Student: The target is putative odorant binding protein 75 from Pteromalinae.

Target sequence: MRVLLVVVSVCFVGSYADYADDIRKLQEETKRIEEYRRPCLKEVGLYADPANGITSQPASSPTIGQIFCLWACLYRKNGSIRPDGSVDEAAVRSKNPELEGPLDVIISKCENQAGENTCKLAGCLAKAHFNLLE

Starting minibinder: KKIKLKDLAAKFSNNILFLHIYFDADEIDKILDKILKKIKKINDDDDDDEKKIEKVVKILDRIPRRIFKPFLDNNDPDELIAVVDDVLDEAKD

Here is the predicted structure of the unmutated complex.
Amino acid sequence: MRVLLVVVSVCFVGSYADYADDIRKLQEETKRIEEYRRPCLKEVGLYADPANGITSQPASSPTIGQIFCLWACLYRKNGSIRPDGSVDEAAVRSKNPELEGPLDVIISKCENQAGENTCKLAGCLAKAHFNLLE
Amino acid sequence: KKIKLKDLAAKFSNNILFLHIYFDADEIDKILDKILKKIKKINDDDDDDEKKIEKVVKILDRIPRRIFKPFLDNNDPDELIAVVDDVLDEAKD
Repeated sequence: MRVLLVVVSVCFVGSYADYADDIRKLQEETKRIEEYRRPCLKEVGLYADPANGITSQPASSPTIGQIFCLWACLYRKNGSIRPDGSVDEAAVRSKNPELEGPLDVIISKCENQAGENTCKLAGCLAKAHFNLLE
Repeated sequence: KKIKLKDLAAKFSNNILFLHIYFDADEIDKILDKILKKIKKINDDDDDDEKKIEKVVKILDRIPRRIFKPFLDNNDPDELIAVVDDVLDEAKD
């Protein structure tokens, strides 16, 4: 049974208990994401190395293109990008309730720029998330 | 400015996904523990509740933004950890 009740009613009283609960939920989410981060690294040909972080080959930094492909894989696994490579706007909006404004315009722009290249699509969406588009 | 707690938690949850580019779950867990420890310290201060909320909002907004920008410029993971520490030190003020 899916519980939509995790969307708690808005309280403007900030307390340590409220923030601590949110942080603990994020720690659980981190464990869930790790379950698919490892396959995503393998899919795009990247490695996690304790000494060097993420590498594309021994002692080599990943290219920005490889990073965008890793991003695309993570977006597919979390439902933001559908298996056919399209953006699921409802899923993105559900995960980003604060981005109510021009989300449809941003998605359309990124889809137009990327065409069928989901790695480029993911890079565009990531830049838009942090207001880095020009 | 008009930040609701629900929107803040959702925003930070999505920003955690960006951290998974460089960090595994154990490293992110440690980052979240640092944030939680700082939030507890802010909560224990003698500031107004509105000031406490403002400081927490700054931490949760700045960390992902400052980590993501260096990431686009071919980042060193050690530099990204230093960014976290810098943000936490700034929230002291």

Tutor: All structures and mutation effects here are computed predictions, not measurements.

Student: Tell me if phenylalanine in place of the binder's Leu5, serine in place of Ile16 and isoleucine in place of Leu17 compromise binding.

Tutor: Yes, severely, the prediction says. In the starting design, our incumbent, Leu5 rests against target Asp18 and Tyr19, and Leu17 against Ile33, Leu74 and Tyr75, while Ile16 makes little contact. The variant has no reliable placement, so these first-helix mutations share the blame.

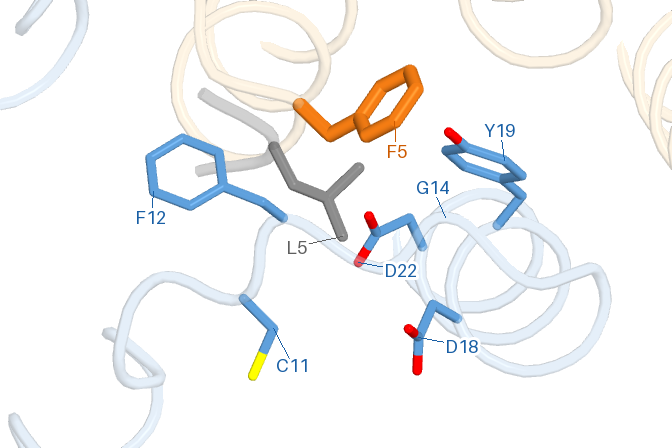
Phenylalanine replacing Leu5, overlaid on the earlier pose near target Asp18 and Tyr19, with the old side chain gray, the new orange and target residues blue. Each close-up shows one of several predicted models, with close polar atoms joined by dashes; only those that persist from model to model count as bonds in the text.

Student: Suppose glutamine replaced Lys4, proline Ala9 and phenylalanine Ile28. Would this become a poorer binder?

Tutor: Yes, a far poorer one is predicted. Lys4 and Ala9 only graze the target, and Ile28 meets its Thr30. No dependable complex emerges; proline may disrupt the first helix, but it isn't tested alone.

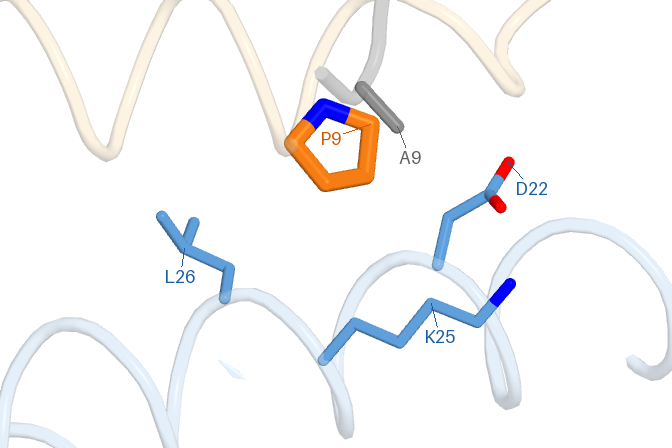
Proline replacing Ala9, near target Asp22, Lys25 and Leu26.

Student: Imagine the incumbent with only leucine in place of Lys11. How would affinity compare?

Tutor: Predicted affinity is roughly unchanged. Lysine brushes target Glu98, while leucine lies against Glu98 and Leu133. The added contact brings no clear advantage, so the incumbent stays.

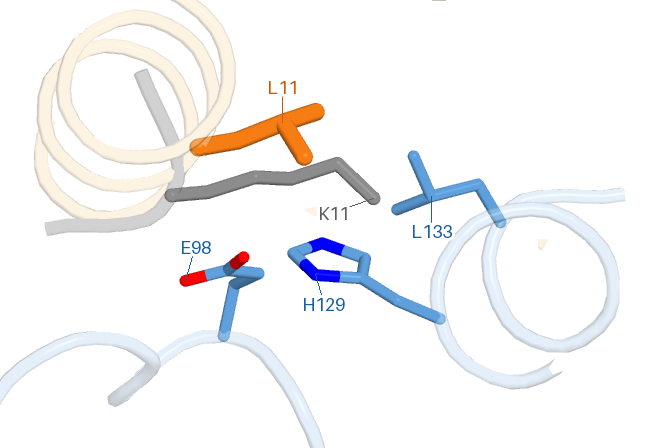
Leucine replacing Lys11, near target Glu98, His129 and Leu133.

Student: Does serine in place of Asn15 compromise binding?

Tutor: No, it strengthens predicted binding, and Ser15 is carried forward. In the first helix, asparagine hydrogen-bonds to target His129 and touches Phe130; serine holds no lasting contact. The binder shifts, perhaps freed by the smaller side chain, but the contacts don't readily explain the gain.

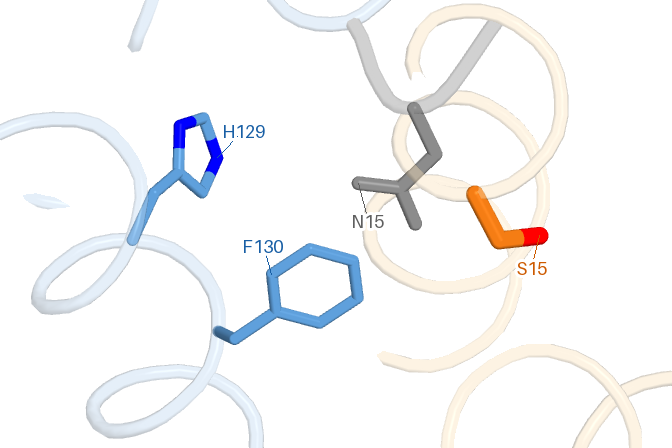
Serine replacing Asn15, near target His129 and Phe130.

Student: Suppose this step puts alanine in place of Ile21 and glutamate in place of Asp33. A poorer binder?

Tutor: Much poorer, as modelled. Ile21 nestles against target Ile67, Leu70 and Trp71, of which alanine reaches only Trp71. Glu33 preserves aspartate's hydrogen bond to target Gln27, so lost hydrophobic packing is the likelier cause.

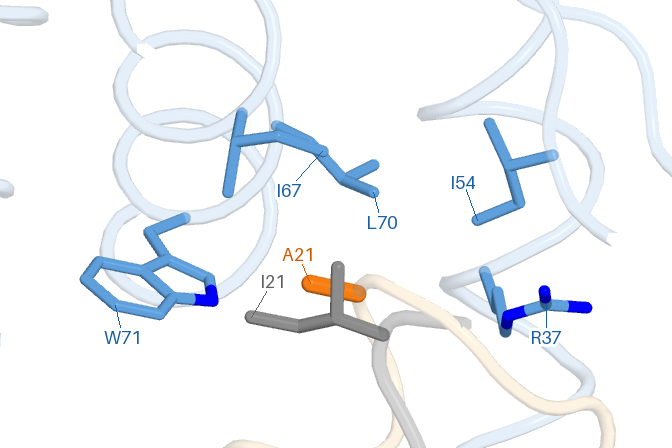
Alanine replacing Ile21, near target Ile67, Leu70 and Trp71.

Student: Imagine arginine in place of Leu5, glutamine in place of Asn14 and serine in place of Asp29. How would affinity compare?

Tutor: Computed affinity is higher, and all three join the incumbent. Leu5 has only glancing contacts by now; in a shifted pose, arginine lies along target Asp18 and Tyr19 and forms a salt bridge with Asp22. Gln14 reaches target Lys95, while Ser29 hydrogen-bonds to Gln27 but gives up aspartate's salt bridge with Lys31. A positive charge plausibly suits that acidic patch, though no mutation is isolated.

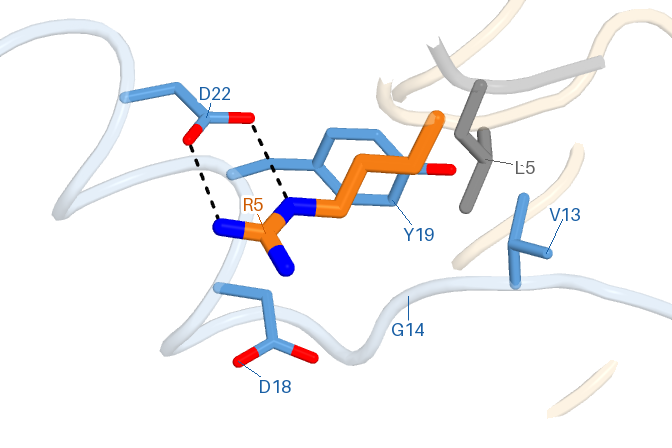
Arginine replacing Leu5, with the old binder overlaid on the new pose, near target Asp18, Tyr19 and Asp22.

Student: Tell me if valine in place of Lys4, asparagine in place of Ala25 and tryptophan in place of Leu36 compromise binding.

Tutor: Yes, predicted binding falls sharply. Lys4 is peripheral, but in the second helix Ala25 sits against target Thr30 and Glu34, and Leu36 against Ala20 and Ile23. Larger residues may crowd those spots, though the variant's placement is too uncertain to tell.

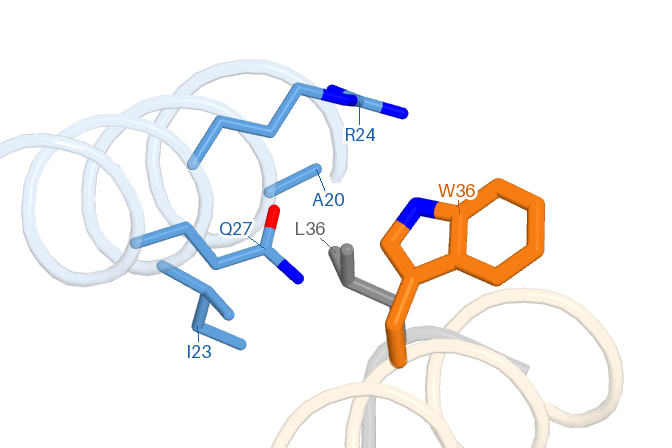
Tryptophan replacing Leu36, overlaid on the earlier pose near target Ala20, Ile23 and Gln27.

Student: Suppose we have leucine in place of Lys11 and histidine in place of Phe18. Would the binder be poorer?

Tutor: No, it is predicted to be better, and both are kept. Phe18 sits among target Trp71, Tyr75, Ala126 and Phe130. Histidine keeps a ring there and adds hydrogen bonds to Tyr75 and, through the backbone, Trp71. Leu11 trades lysine's salt bridge with target Glu98 for a backbone hydrogen bond to His129 as the pose moves. Leucine alone made little difference earlier, which points to histidine, but that was a different incumbent.

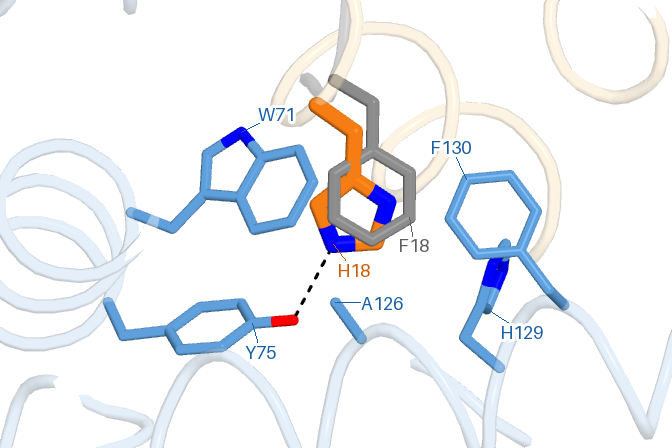
Histidine replacing Phe18, near target Trp71, Tyr75, Ala126 and His129.

Student: Imagine only histidine in place of Asp61. How would affinity compare?

Tutor: It is expected to be lower. This third-helix position moves from target Leu133 to Glu98, and binder Phe12 loses Leu133 too. That may matter, though contacts gained elsewhere leave the cause unclear.

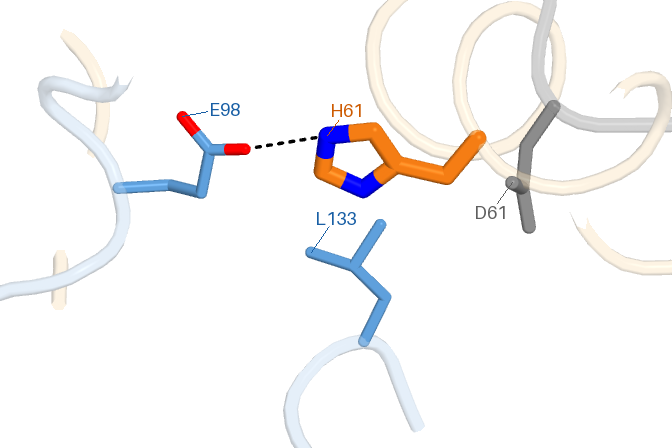
Histidine replacing Asp61, near target Glu98 and Leu133.

Student: Do phenylalanine in place of His18, alanine in place of Ile53 and arginine in place of Asn75 compromise binding?

Tutor: Yes, greatly, in the prediction. Phenylalanine touches target Trp71 and Phe130 but cannot hydrogen-bond to Tyr75. Position 53 stays marginal, Arg75 gains target Ile64, and the binder shifts. This fits a preference for histidine without proving it.

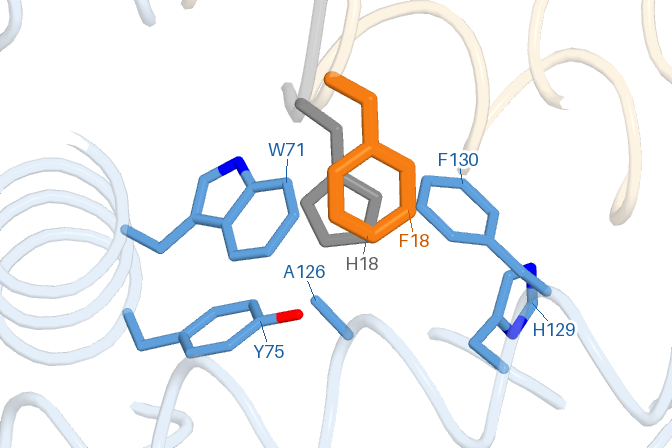
Phenylalanine replacing His18, near target Trp71, Tyr75 and Phe130.

Student: Suppose glutamate replaced His18, alanine Ile21 and glutamine Lys69. A poorer binder?

Tutor: Yes, far poorer by prediction. Glutamate retains the hydrogen bond to target Tyr75 and adds one to His129, but Ala21 loses Ile67 and Gln69 loses Glu134. Hydrogen bonds at position 18 apparently aren't enough; burying a charge or shrinking Ile21 could be costly.

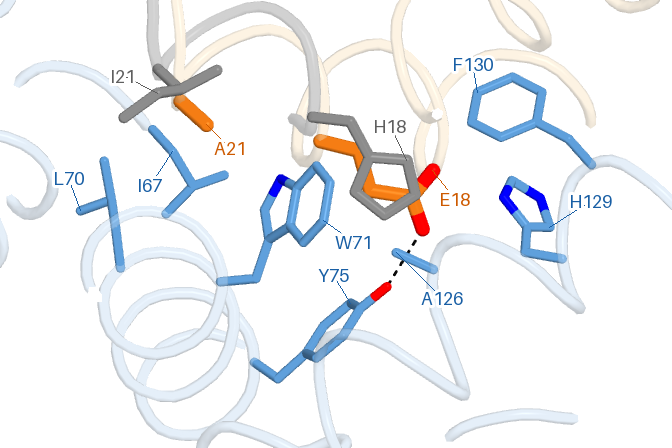
Glutamate replacing His18 and alanine replacing Ile21, near target Ile67, Leu70, Trp71 and Tyr75.

Student: Imagine glutamine in place of Asp7, methionine in place of Ala9 and serine in place of Asp49. How would affinity compare?

Tutor: Modelled affinity is lower. Gln7 removes a negative charge beside target Glu98 but loosens contact with Pro97. Met9 exchanges target Lys25 for Tyr19, and position 49 stays off the interface. The accompanying shift may outweigh any relief of repulsion.

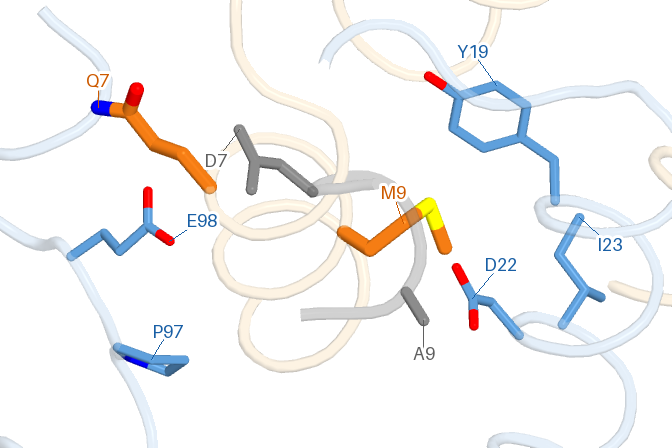
Glutamine replacing Asp7 and methionine replacing Ala9, with the old binder overlaid on the new pose, near target Tyr19, Asp22, Pro97 and Glu98.

Student: Tell me if isoleucine in place of Leu32 and tyrosine in place of Pro64 compromise binding.

Tutor: Yes, the predicted loss is large. Leu32 fits against target Ile23, Leu26 and Gln27, whereas Pro64 just skims Phe130. With no trustworthy pose for the variant, either mutation could be responsible.

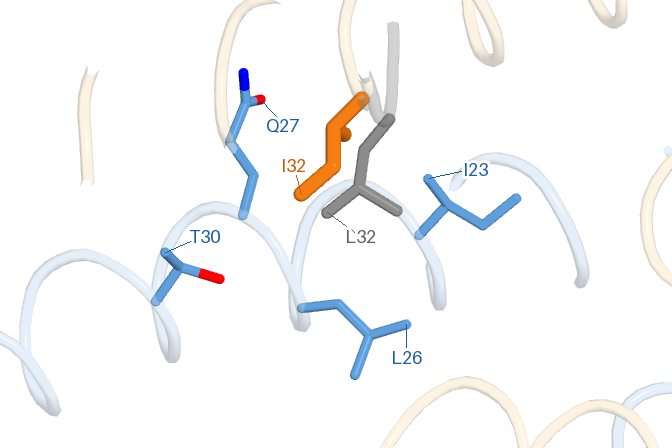
Isoleucine replacing Leu32, near target Ile23, Leu26 and Gln27.

Student: Suppose serine replaced Leu17, arginine Ile39 and tyrosine Leu72. Would the binder be poorer?

Tutor: Far poorer, computationally. Leu17 contacts target Leu74, Tyr75 and Asn78; Ile39 contacts Tyr19 and Ile23; Leu72 contacts Phe68, Lys127 and Phe130. The variant finds no convincing position, plausibly because more polar groups suit these largely greasy surfaces badly.

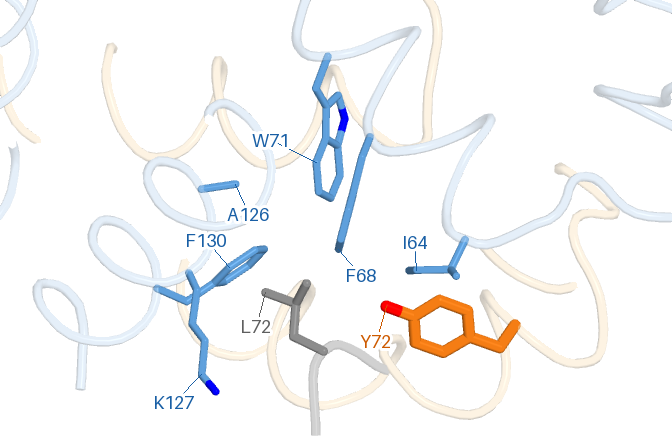
Tyrosine replacing Leu72, overlaid on the earlier pose near target Phe68, Lys127 and Phe130.

Student: Imagine isoleucine in place of Leu32 with phenylalanine in place of Leu36. How would affinity compare?

Tutor: Predicted affinity is much lower. Ile32 keeps only target Leu26, and Phe36 leaves Tyr16 and Ala20 for Tyr19, Asp22 and Leu26, still touching Ile23. The bulkier ring may push the second helix out of position.

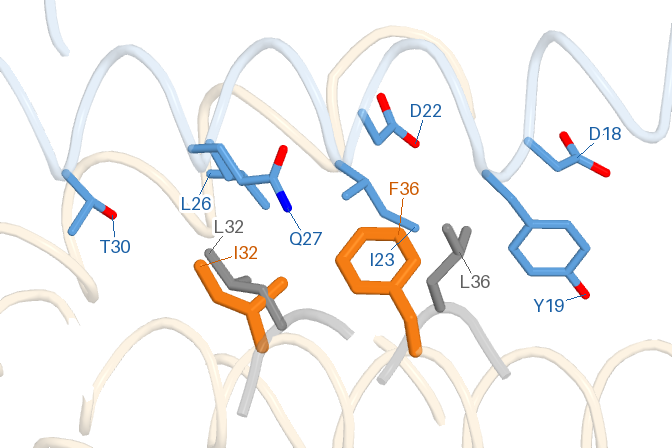
Phenylalanine replacing Leu36 and isoleucine replacing Leu32, near target Tyr19, Asp22, Ile23 and Leu26.

Student: Does isoleucine in place of Leu32 with glutamate in place of Leu72 compromise binding?

Tutor: Yes, predicted binding weakens. Ile32 keeps leucine's partners here, while Glu72 loses target Phe68 and Phe130 and hardly reaches Lys127. Lost hydrophobic contact is a reasonable explanation, but the pose shifts, and every Ile32 variant fares worse, so isoleucine isn't cleared.

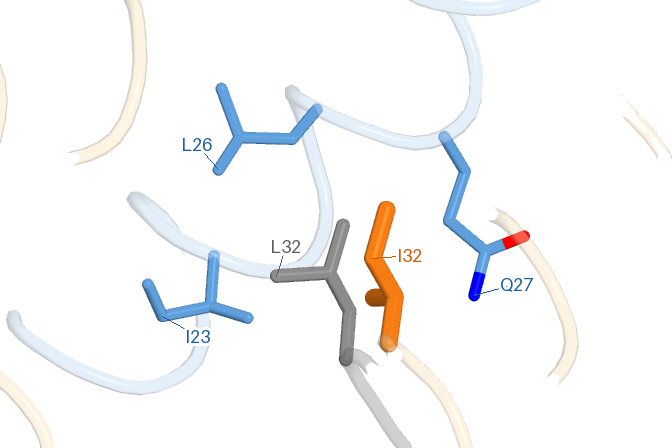
Isoleucine replacing Leu32, beside target Ile23, Leu26 and Gln27.

Student: Which design is best overall?

Tutor: The incumbent carrying Arg5, Leu11, Gln14, Ser15, His18 and Ser29. Its interface is confidently modelled, and its predicted binding is far better than the starting design's.

Final sequence: KKIKRKDLAALFSQSILHLHIYFDADEISKILDKILKKIKKINDDDDDDEKKIEKVVKILDRIPRRIFKPFLDNNDPDELIAVVDDVLDEAKD

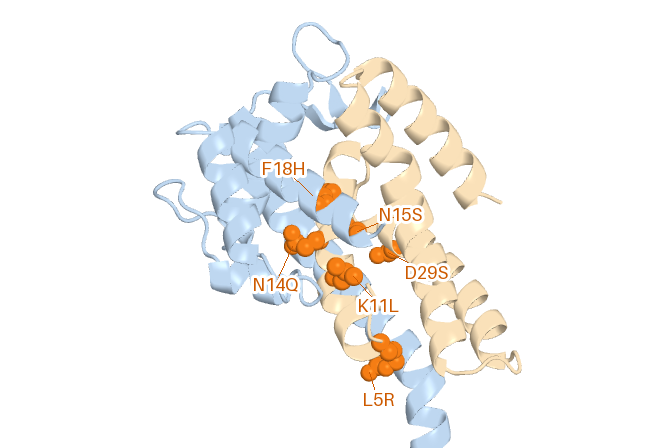
The final complex, with the target pale blue, the binder pale orange and side chains that differ from the start as orange spheres.

Student: What does this target want from a binder?

Tutor: The predictions favor a first helix that sets hydrophobic Leu17 against target Leu74 and Tyr75, and Ile21 against Ile67 and Leu70. Between them, a ring able to hydrogen-bond, His18, suits target Trp71 and Tyr75. Small Ser15 is preferred to asparagine, and positive Arg5 complements target Asp18 and Asp22.

They also favor aliphatic Leu32, Leu36 and Ile39 along the target helix bearing Tyr19, Ile23 and Leu26, and Leu72 against target Phe68 and Phe130. They argue against shrinking Ile21, enlarging Leu36, placing polar or charged groups at those hydrophobic positions, proline within the first helix and histidine at 61. Most of these preferences come from combined mutations, so only those at 15 and 61 rest on single changes.